An aspartate in a loop of the target, the ribonucleases P/MRP subunit Pop8-like domain-containing protein from Entelegynae, draws hydrogen bonds from successive residues of an antibody Fv. That Fv is our starting design. Every structure and outcome here is a computed prediction, untested by experiment.

Target sequence: MSEVYYTDNYYMDIRLDFGEQYGQTEIPMDVKKFKYAVFLALKTLHGDMGCSIPVDIFKYREKDRRAIIRIPSKQVTKVWSALTLFSLYDDLECTFKVYKATPVLSCLNLNSTMYNHKEQDKCMEE

Starting design: VH: QVQLVQSGAEVKKPGASVKVSCKASGYTFTNYAIHWVRQAPGQGLEWMGYIKTDNGETKYNEKFKGKATMTSDTSASTAYMELSSLRSDDTAVYYCARLPTFPYSSRAYWGQGTTVTVSS VL: DIVMTQSPSTLSASVGDRVTITCKASQSVDNYLAWYQQKPGKAPKLLISDAKYLRSGVPSRFSGSGSGTEFTLTISSLQPDDFATYFCQQYEDDSATFGQGTKLEIK

Folding the sequences together gives this model.
Amino acid sequence: MSEVYYTDNYYMDIRLDFGEQYGQTEIPMDVKKFKYAVFLALKTLHGDMGCSIPVDIFKYREKDRRAIIRIPSKQVTKVWSALTLFSLYDDLECTFKVYKATPVLSCLNLNSTMYNHKEQDKCMEE
Amino acid sequence: QVQLVQSGAEVKKPGASVKVSCKASGYTFTNYAIHWVRQAPGQGLEWMGYIKTDNGETKYNEKFKGKATMTSDTSASTAYMELSSLRSDDTAVYYCARLPTFPYSSRAYWGQGTTVTVSS
Amino acid sequence: DIVMTQSPSTLSASVGDRVTITCKASQSVDNYLAWYQQKPGKAPKLLISDAKYLRSGVPSRFSGSGSGTEFTLTISSLQPDDFATYFCQQYEDDSATFGQGTKLEIK
């Protein structure tokens, strides 16, 4: 066992995907651009109040634009809804995929090379 | 498709002014700044400044402060650049462009260029 | 104020040659560096963004490398269509500073 401790922070495992029509196009998305995409999602849905929500990029894999972000626990619903509704980045159609949101970091696969979806799913099932 | 279409060539006498237009289509005009870039005959590209099309905020290269005035008309999806007190060394091609910008945009779109010729 | 310096100013080469153009920044621009190709009478065409990302439709013989203050554009096997002027542009700040250009001429 590890005990589940609720903290002031939530961790979200997310990915930014672009539309199928861009399948052969390389899209530059370093960690600064990724953080800005999250910021734009918050600003788009929640305006200036969304801009004040602190977001830390805890881990980022540029190859497939997959990240673990850290946010205040009180803001999870606002962040999740903003990510879900975000659809346009730099003239490119896009979608955030939210795999998991948890106050417990140990429930996330932190392999910086590749995230393992099956292992994350097992953690959530428990 | 993103397009920037500029007004046609101008021939002016020294001391006159000229206003170049840049009509945007194929994207949301207010989401991106419009930059202006000068290229004198046989010379390189020289950044003149930008206008933020959502609020009208401008930034000018120091060399062009007092020479260039950038404006935009959101309802027409059009940016403008006015050059005042023209001199012969203002003879150049003037481009409008959406340029790659920190932090997020990695795309560029250029107008076809507007030749401004200043001669006696 | 960030100054971009390109070298060489002019480069003569033959079809099939490997050519290299260098761009140096007066301070770090991280990877926020674009490369353009410009032919006479035409607007610049974006080849590479973010130092190394090849834009859609640009031939794979073009490649970019570098970060910080030094950047390189390489054409691995020069083709007739590649004779043009090349510019770098930084966008680490909100000013779009260009290098002075490199004219690639047929030998």
């Amino acid at each position: 066992m590890s005990e589940v401790y609720y903290t002031d922070n939530y961790y979200m495992d997310i990915r930014l995907d672009f539309g199928e029509q861009y399948g052969q196009t390389e899209i530059p998305m370093d960690v600064k651009k990724f953080k800005y995409a999250v910021f734009l999602a918050l600003k788009t849905l929640h305006g200036d109040m969304g801009c004040s929500i602190p977001v830390d990029i805890f881990k980022y894999r540029e190859k497939d634009r997959r990240a673990i972000i850290r946010i205040p626990s009180k803001q999870v619903t606002k962040v999740w809804s903003a990510l879900t509704l975000f659809s346009l980045y730099d003239d490119l159609e896009c979608t955030f995929k939210v795999y998991k949101a948890t106050p417990v970091l140990s429930c996330l696969n932190l392999n910086s090379t590749m995230y393992n979806h099956k292992e994350q799913d097992k953690c959530m099932e428990e | 498709q993103v397009q920037l279409v500029q007004s046609g060539a101008e021939v002016k006498k020294p001391g006159a002014s000229v206003k170049v237009s840049c009509k945007a289509s194929g994207y949301t005009f207010t989401n991106y700044a419009i930059h202006w870039v000068r290229q004198a005959p046989g010379q390189g590209l020289e950044w003149m400044g930008y206008i933020k099309t959502d609020n009208g905020e401008t930034k000018y290269n120091e060399k062009f402060k007092g020479k260039a005035t950038m404006t935009s008309d959101t309802s027409a999806s059009t940016a403008y650049m006015e050059l005042s007190s023209l001199r012969s060394d203002d003879t150049a091609v003037y481009y409008c462009a959406r340029l790659p910008t920190f932090p997020y945009s990695s795309r560029a779109y250029w107008g076809q260029g507007t030749t401004v010729t200043v001669s006696s | 104020d960030i100054v971009m310096t390109q070298s060489p100013s002019t480069l003569s080469a033959s079809v099939g040659d490997r050519v290299t153009i260098t761009c140096k920044a007066s301070q770090s621009v991280d990877n926020y560096l674009a490369w353009y190709q410009q032919k006479p009478g035409k607007a610049p065409k974006l080849l590479i963004s973010d130092a190394k990302y090849l834009r859609s439709g640009v031939p794979s013989r073009f490649s970019g490398s570098g970060s910080g203050t030094e950047f390189t554009l390489t054409i691995s096997s020069l083709q007739p269509d590649d004779f043009a002027t090349y510019f770098c542009q930084q966008y680490e700040d909100d000013s779009a500073t260009f290098g002075q250009g490199t004219k690639l001429e047929i030998k």

HC and LC mark the antibody's heavy and light chains, each numbered sequentially. Residues without a chain label belong to the target.

The aspartate is D90, and the third HC binding loop, CDR-H3, lies against it and Y36. The LC faces a stretch running from E26 to K33. Each trial alters the best design so far, our working design, and is judged against it.

## Trial 1: LC V29I

LC V29, in CDR-L1, has no lasting contact with the target. Which is predicted to bind more tightly, LC V29I or the working design?

Result: The working design. The isoleucine makes no lasting contact either, so the contacts do not explain the loss.

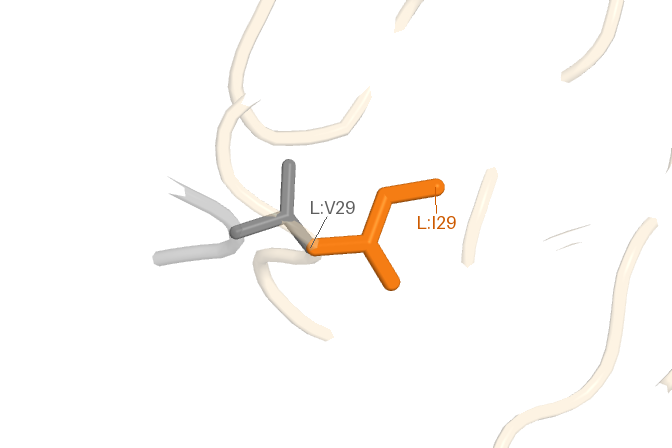
LC V29I, with the old side chain gray and the new one orange; target residues, blue in close-ups, are too distant to appear here. Only one of the repeated predictions is pictured each time, with dashes for its possible hydrogen bonds; the description keeps to bonds found in a majority of the models.

## Trial 2: LC Y32D

LC Y32, also in CDR-L1, hydrogen bonds to D30. Would we expect LC Y32D to hold the target more firmly?

Result: No, the predicted hold is far weaker, and the tyrosine stays. The variant cannot be placed reliably on the target. Aspartate probably fails because it puts a negative charge near D30 where there was a hydrogen bond donor.

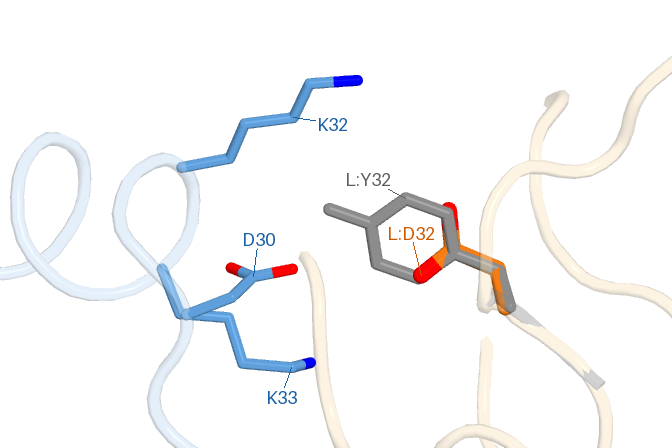
LC Y32D laid onto the working design's pose, with target D30, K32 and K33.

## Trial 3: HC Y27R, S105G and S106R

HC Y27, in CDR-H1, grazes D91. In CDR-H3, HC S105 hydrogen bonds to D90, while HC S106 bonds to K33 and, through its backbone, to D90. Do HC Y27R, HC S105G and HC S106R together reduce affinity?

Result: Yes, predicted affinity falls sharply, and we keep none of them. No dependable pose emerges. Glycine removes a hydroxyl that serves D90, and arginine may crowd the positive K33, but we cannot divide the blame.

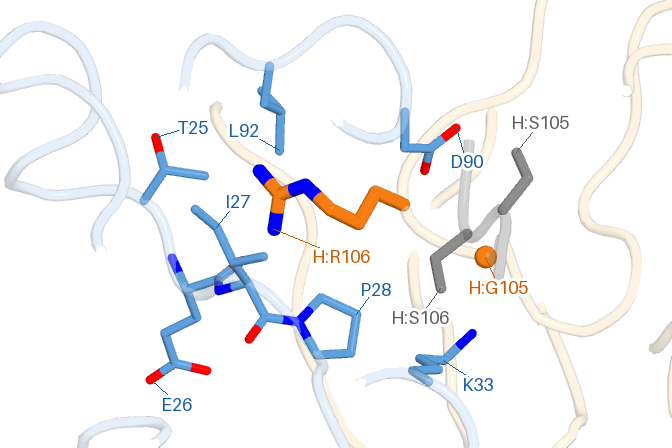
HC S106R and HC S105G laid onto the working design's pose, with target residues including P28, K33 and D90.

## Trial 4: HC E57D, HC P103T and LC N31K

HC E57, in CDR-H2, has no regular partner. HC P103 rests against Y36 and bonds to K33 through its backbone, while LC N31 brushes D30. What affinity change is expected from HC E57D, HC P103T and LC N31K?

Result: None to speak of, so the working design stands. LC K31 forms salt bridges with D30 and E62, but the bridge from LC D30 to K32 disappears. HC T103 only skims K32, K33 and Y36, and HC D57 stays unengaged. Gains and losses may cancel.

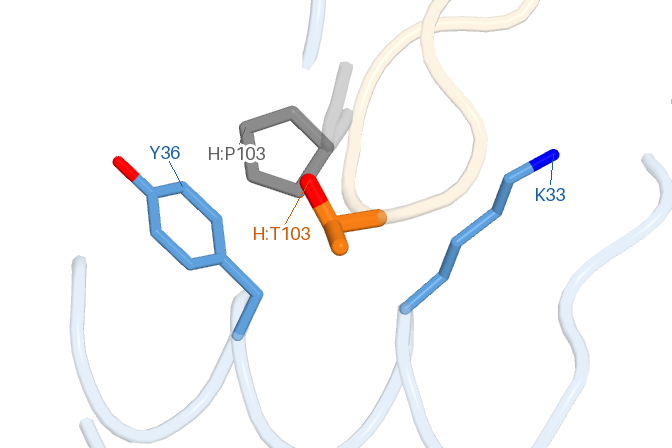
HC P103T beside target K33 and Y36.

## Trial 5: HC N31R and P103T

HC N31, in CDR-H1, makes no consistent contact, and HC P103 still meets K33 and Y36. Compare a variant carrying HC N31R and HC P103T with the working design: which binds more tightly in the prediction?

Result: The variant, which becomes the working design. HC R31 lies against L40, while HC T103 again makes only glancing contacts. HC S106 gains contact with P28 and LC Y53 with I27, though LC D30 loses its bridge to K32. Arginine's long hydrocarbon stem plausibly suits the helical L40, but neither replacement is tested alone.

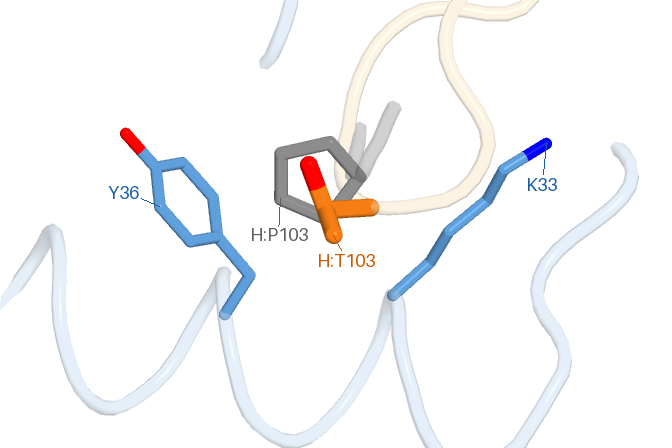
HC P103T in this variant, with target K33 and Y36.

## Trial 6: HC F102A

HC F102, in CDR-H3, now only brushes K32 and K33. With HC F102A, would the antibody hold on more firmly?

Result: Yes, the modelled hold is firmer, and we carry the alanine forward. Its backbone hydrogen bonds to K33, while HC S106 gives up its own bond to K33 and LC Y53 leaves I27. Removing a bulky, underused ring probably lets the backbone approach the lysine.

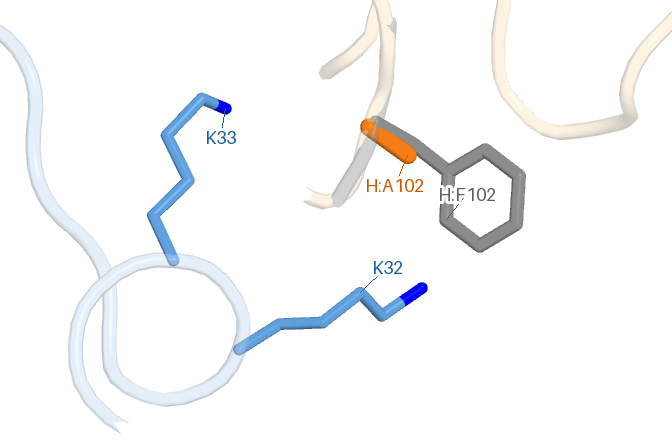
HC F102A beside target K32 and K33.

## Trial 7: LC N31K

LC N31 has no persistent contact in the present working design. Does LC N31K, on its own, reduce affinity?

Result: No, predicted affinity seems steady, and the replacement is not adopted. The lysine settles against D30 and forms a salt bridge with it. An exposed charge pair may barely repay the cost of shedding water and restraining a flexible side chain.

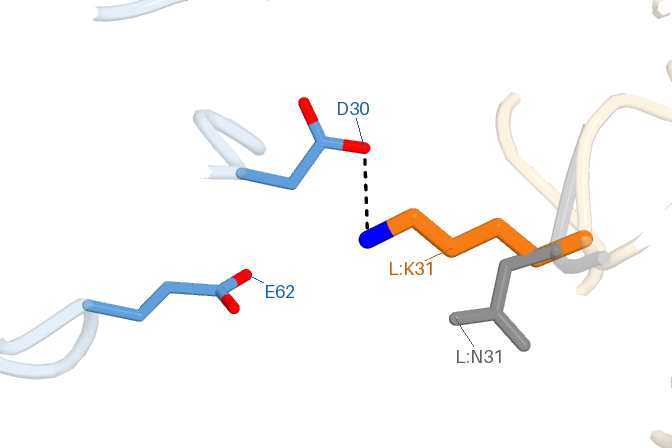
LC N31K with target D30 and E62.

## Trial 8: HC Y104W, HC R107V and LC D50E

HC Y104 nestles among Y36, L40, Y89 and D90, hydrogen bonding to Y89 and the D90 backbone. HC R107 also bonds to that backbone and leans on D90 and L92. LC D50, in CDR-L2, touches P28 and bridges to K33. What change should we expect from HC Y104W, HC R107V and LC D50E?

Result: A large drop in predicted affinity, so all are discarded. There is no trustworthy pose to inspect. Tryptophan may be too bulky, valine lacks arginine's reach and polar tip, and glutamate may overshoot K33. Any of these could be responsible.

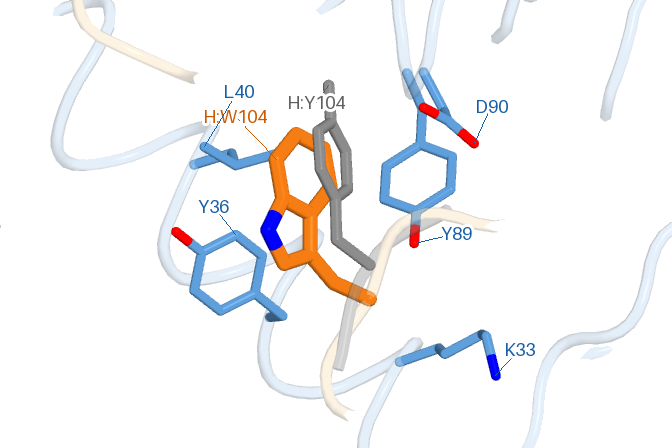
HC Y104W among target K33, Y36, L40, Y89 and D90.

## Trial 9: HC Y32L, HC A102L and LC L54E

HC Y32, in CDR-H1, hydrogen bonds to D90, the HC A102 backbone bonds to K33, and LC L54, in CDR-L2, has no stable contact. Which is computed to bind more tightly, the working design or a variant with HC Y32L, HC A102L and LC L54E?

Result: The working design, by a wide margin. HC L32 loses the D90 bond and meets E126 instead, and HC R107 no longer rests on D90. HC L102 keeps its backbone bond, while LC E54 grazes the like-charged E26. A looser fit around D90, renewed bulk near K33 and charge repulsion are all possible causes.

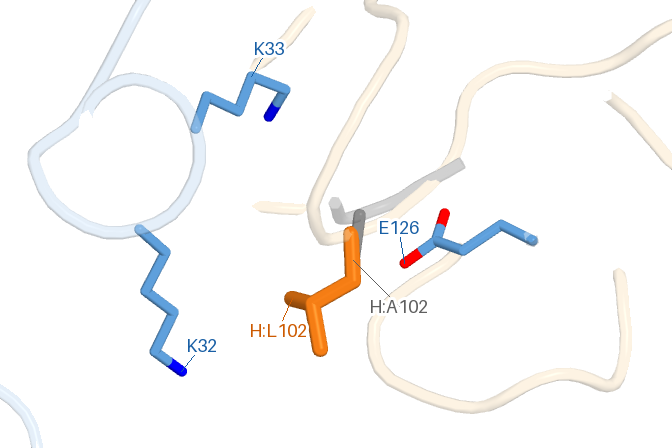
HC A102L with target K32, K33 and E126.

## Trial 10: HC Y27R, T101F and S105T

HC Y27 skims D91, HC T101 skims K33, and HC S105 hydrogen bonds to D90. Would HC Y27R, HC T101F and HC S105T give a firmer grip?

Result: No, the predicted grip is weaker, and the working design is unchanged. HC R27 and HC T28 both touch L88 and bond to D91 through their backbones, and HC V2 reaches D91. HC T105 keeps the D90 bond, and HC F101 still only skims K33. However, HC S106 and LC D50 leave P28, and HC R107 stops resting on D90. The new contacts seem to come at the expense of more useful ones.

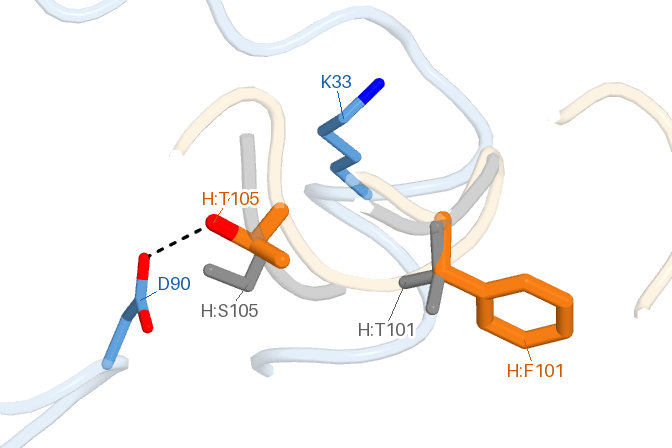
HC S105T and HC T101F with target K33 and D90.

## Trial 11: HC T28I, Y32H and D54E

Neither HC T28 in CDR-H1 nor HC D54 in CDR-H2 has a regular partner, while HC Y32 hydrogen bonds to D90. Do HC T28I, HC Y32H and HC D54E reduce affinity?

Result: No, predicted affinity rises, and all three enter the working design. HC I28 lies against L88, and HC E54 forms a salt bridge with K43. HC H32 only brushes D90 and D91, so the tyrosine's bond appears dispensable here. A hydrophobic pairing and a longer acidic side chain may explain the gain, though their shares are unknown.

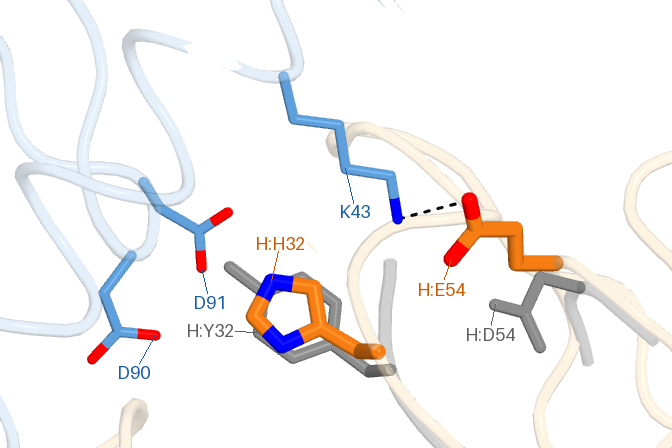
HC Y32H and HC D54E with target K43, D90 and D91.

## Trial 12: HC R31G, HC S105R and LC D50F

HC R31 now lies along L40 and hydrogen bonds to T44 and the L88 backbone. HC S105 bonds to D90, and LC D50 meets P28 and pairs with K33. What is the expected affinity change for HC R31G, HC S105R and LC D50F?

Result: A steep decrease, and nothing is carried forward. The binding pose is uncertain, so we reason from chemistry. Glycine removes the reach to the helix, phenylalanine cannot form the K33 salt bridge, and arginine may not fit the serine's space despite its attraction to D90.

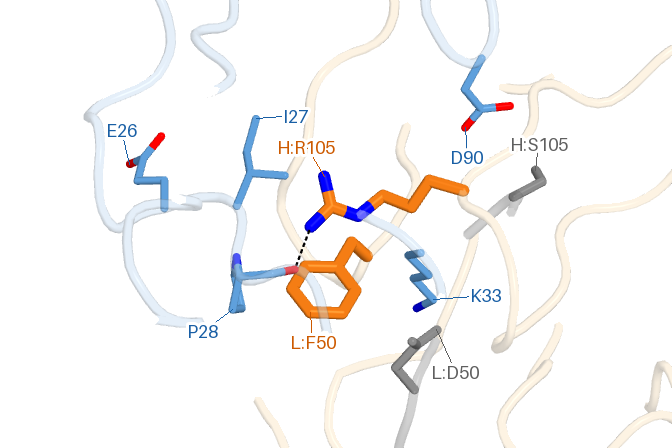
HC S105R and LC D50F with target E26, I27, P28, K33 and D90.

## Trial 13: LC Y53L

LC Y53, in CDR-L2, lies across E26 and P28. Set LC Y53L beside the working design: which is predicted to bind more tightly?

Result: The working design does. Leucine keeps P28 but misses E26, and both HC S106 and LC D50 lose P28. The broad, flat ring probably helps seat this target loop against its other partners.

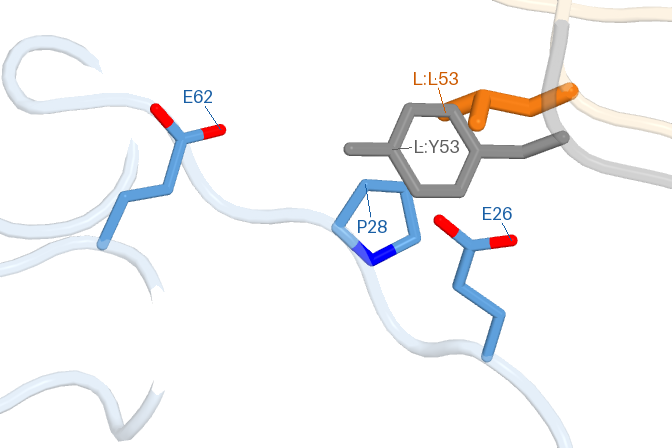
LC Y53L with target E26, P28 and E62.

## Trial 14: HC S106R

HC S106 sits against P28 and bonds to D90 through its backbone. Would HC S106R alone hold the target more firmly?

Result: No, the computed hold is less firm, so the serine stays. Arginine preserves those contacts, adds a hydrogen bond to the P28 backbone and presses against K33. Yet LC D50 loses P28 and LC Y53 loses E26, suggesting that the larger side chain displaces its LC neighbours.

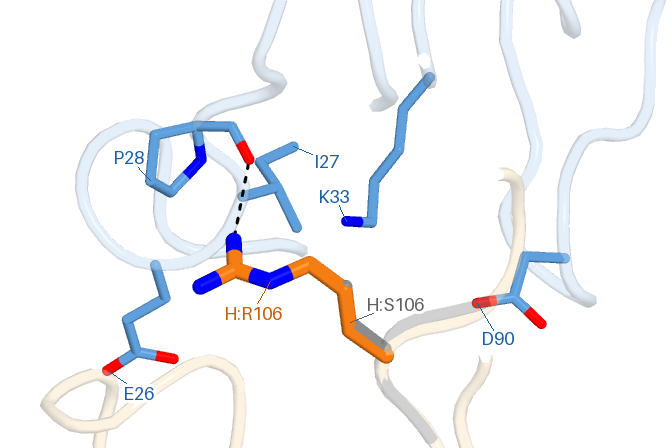
HC S106R with target E26, I27, P28, K33 and D90.

## What does this target want?

The best design is the one from trial 11, predicted to bind far better than the start. It carries HC T28I, HC N31R, HC Y32H, HC D54E, HC F102A and HC P103T.

Final design: VH: QVQLVQSGAEVKKPGASVKVSCKASGYIFTRHAIHWVRQAPGQGLEWMGYIKTENGETKYNEKFKGKATMTSDTSASTAYMELSSLRSDDTAVYYCARLPTATYSSRAYWGQGTTVTVSS VL: DIVMTQSPSTLSASVGDRVTITCKASQSVDNYLAWYQQKPGKAPKLLISDAKYLRSGVPSRFSGSGSGTEFTLTISSLQPDDFATYFCQQYEDDSATFGQGTKLEIK

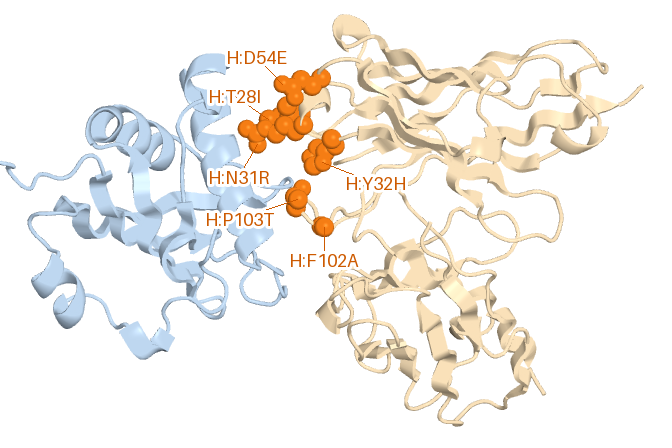
The final complex, with the target pale blue, the antibody pale orange and side chains that differ from the start as orange spheres.

At the acidic D90 and D91 loop, the predictions favor positive charge and hydrogen bond donors, supplied by HC R98, HC R107 and the small hydroxyl of HC S105. The ring of HC Y104 links that loop to the helix at Y36 and L40. Near K33 and P28 they favor small side chains, HC A102 and HC S106. They also favor LC Y32 as a donor to D30 and LC Y53 as a flat surface for E26 and P28, with the acidic LC D50 retained opposite K33.

Around this core, the favored design offers hydrophobic HC I28 to L88, long, polar-tipped HC R31 to L40 and T44, and acidic HC E54 to K43, although the support for these comes from combined replacements.

The predictions argue against negative charge facing D30, extra bulk in CDR-H3, and new contacts that cost the antibody its fit against P28 and D90.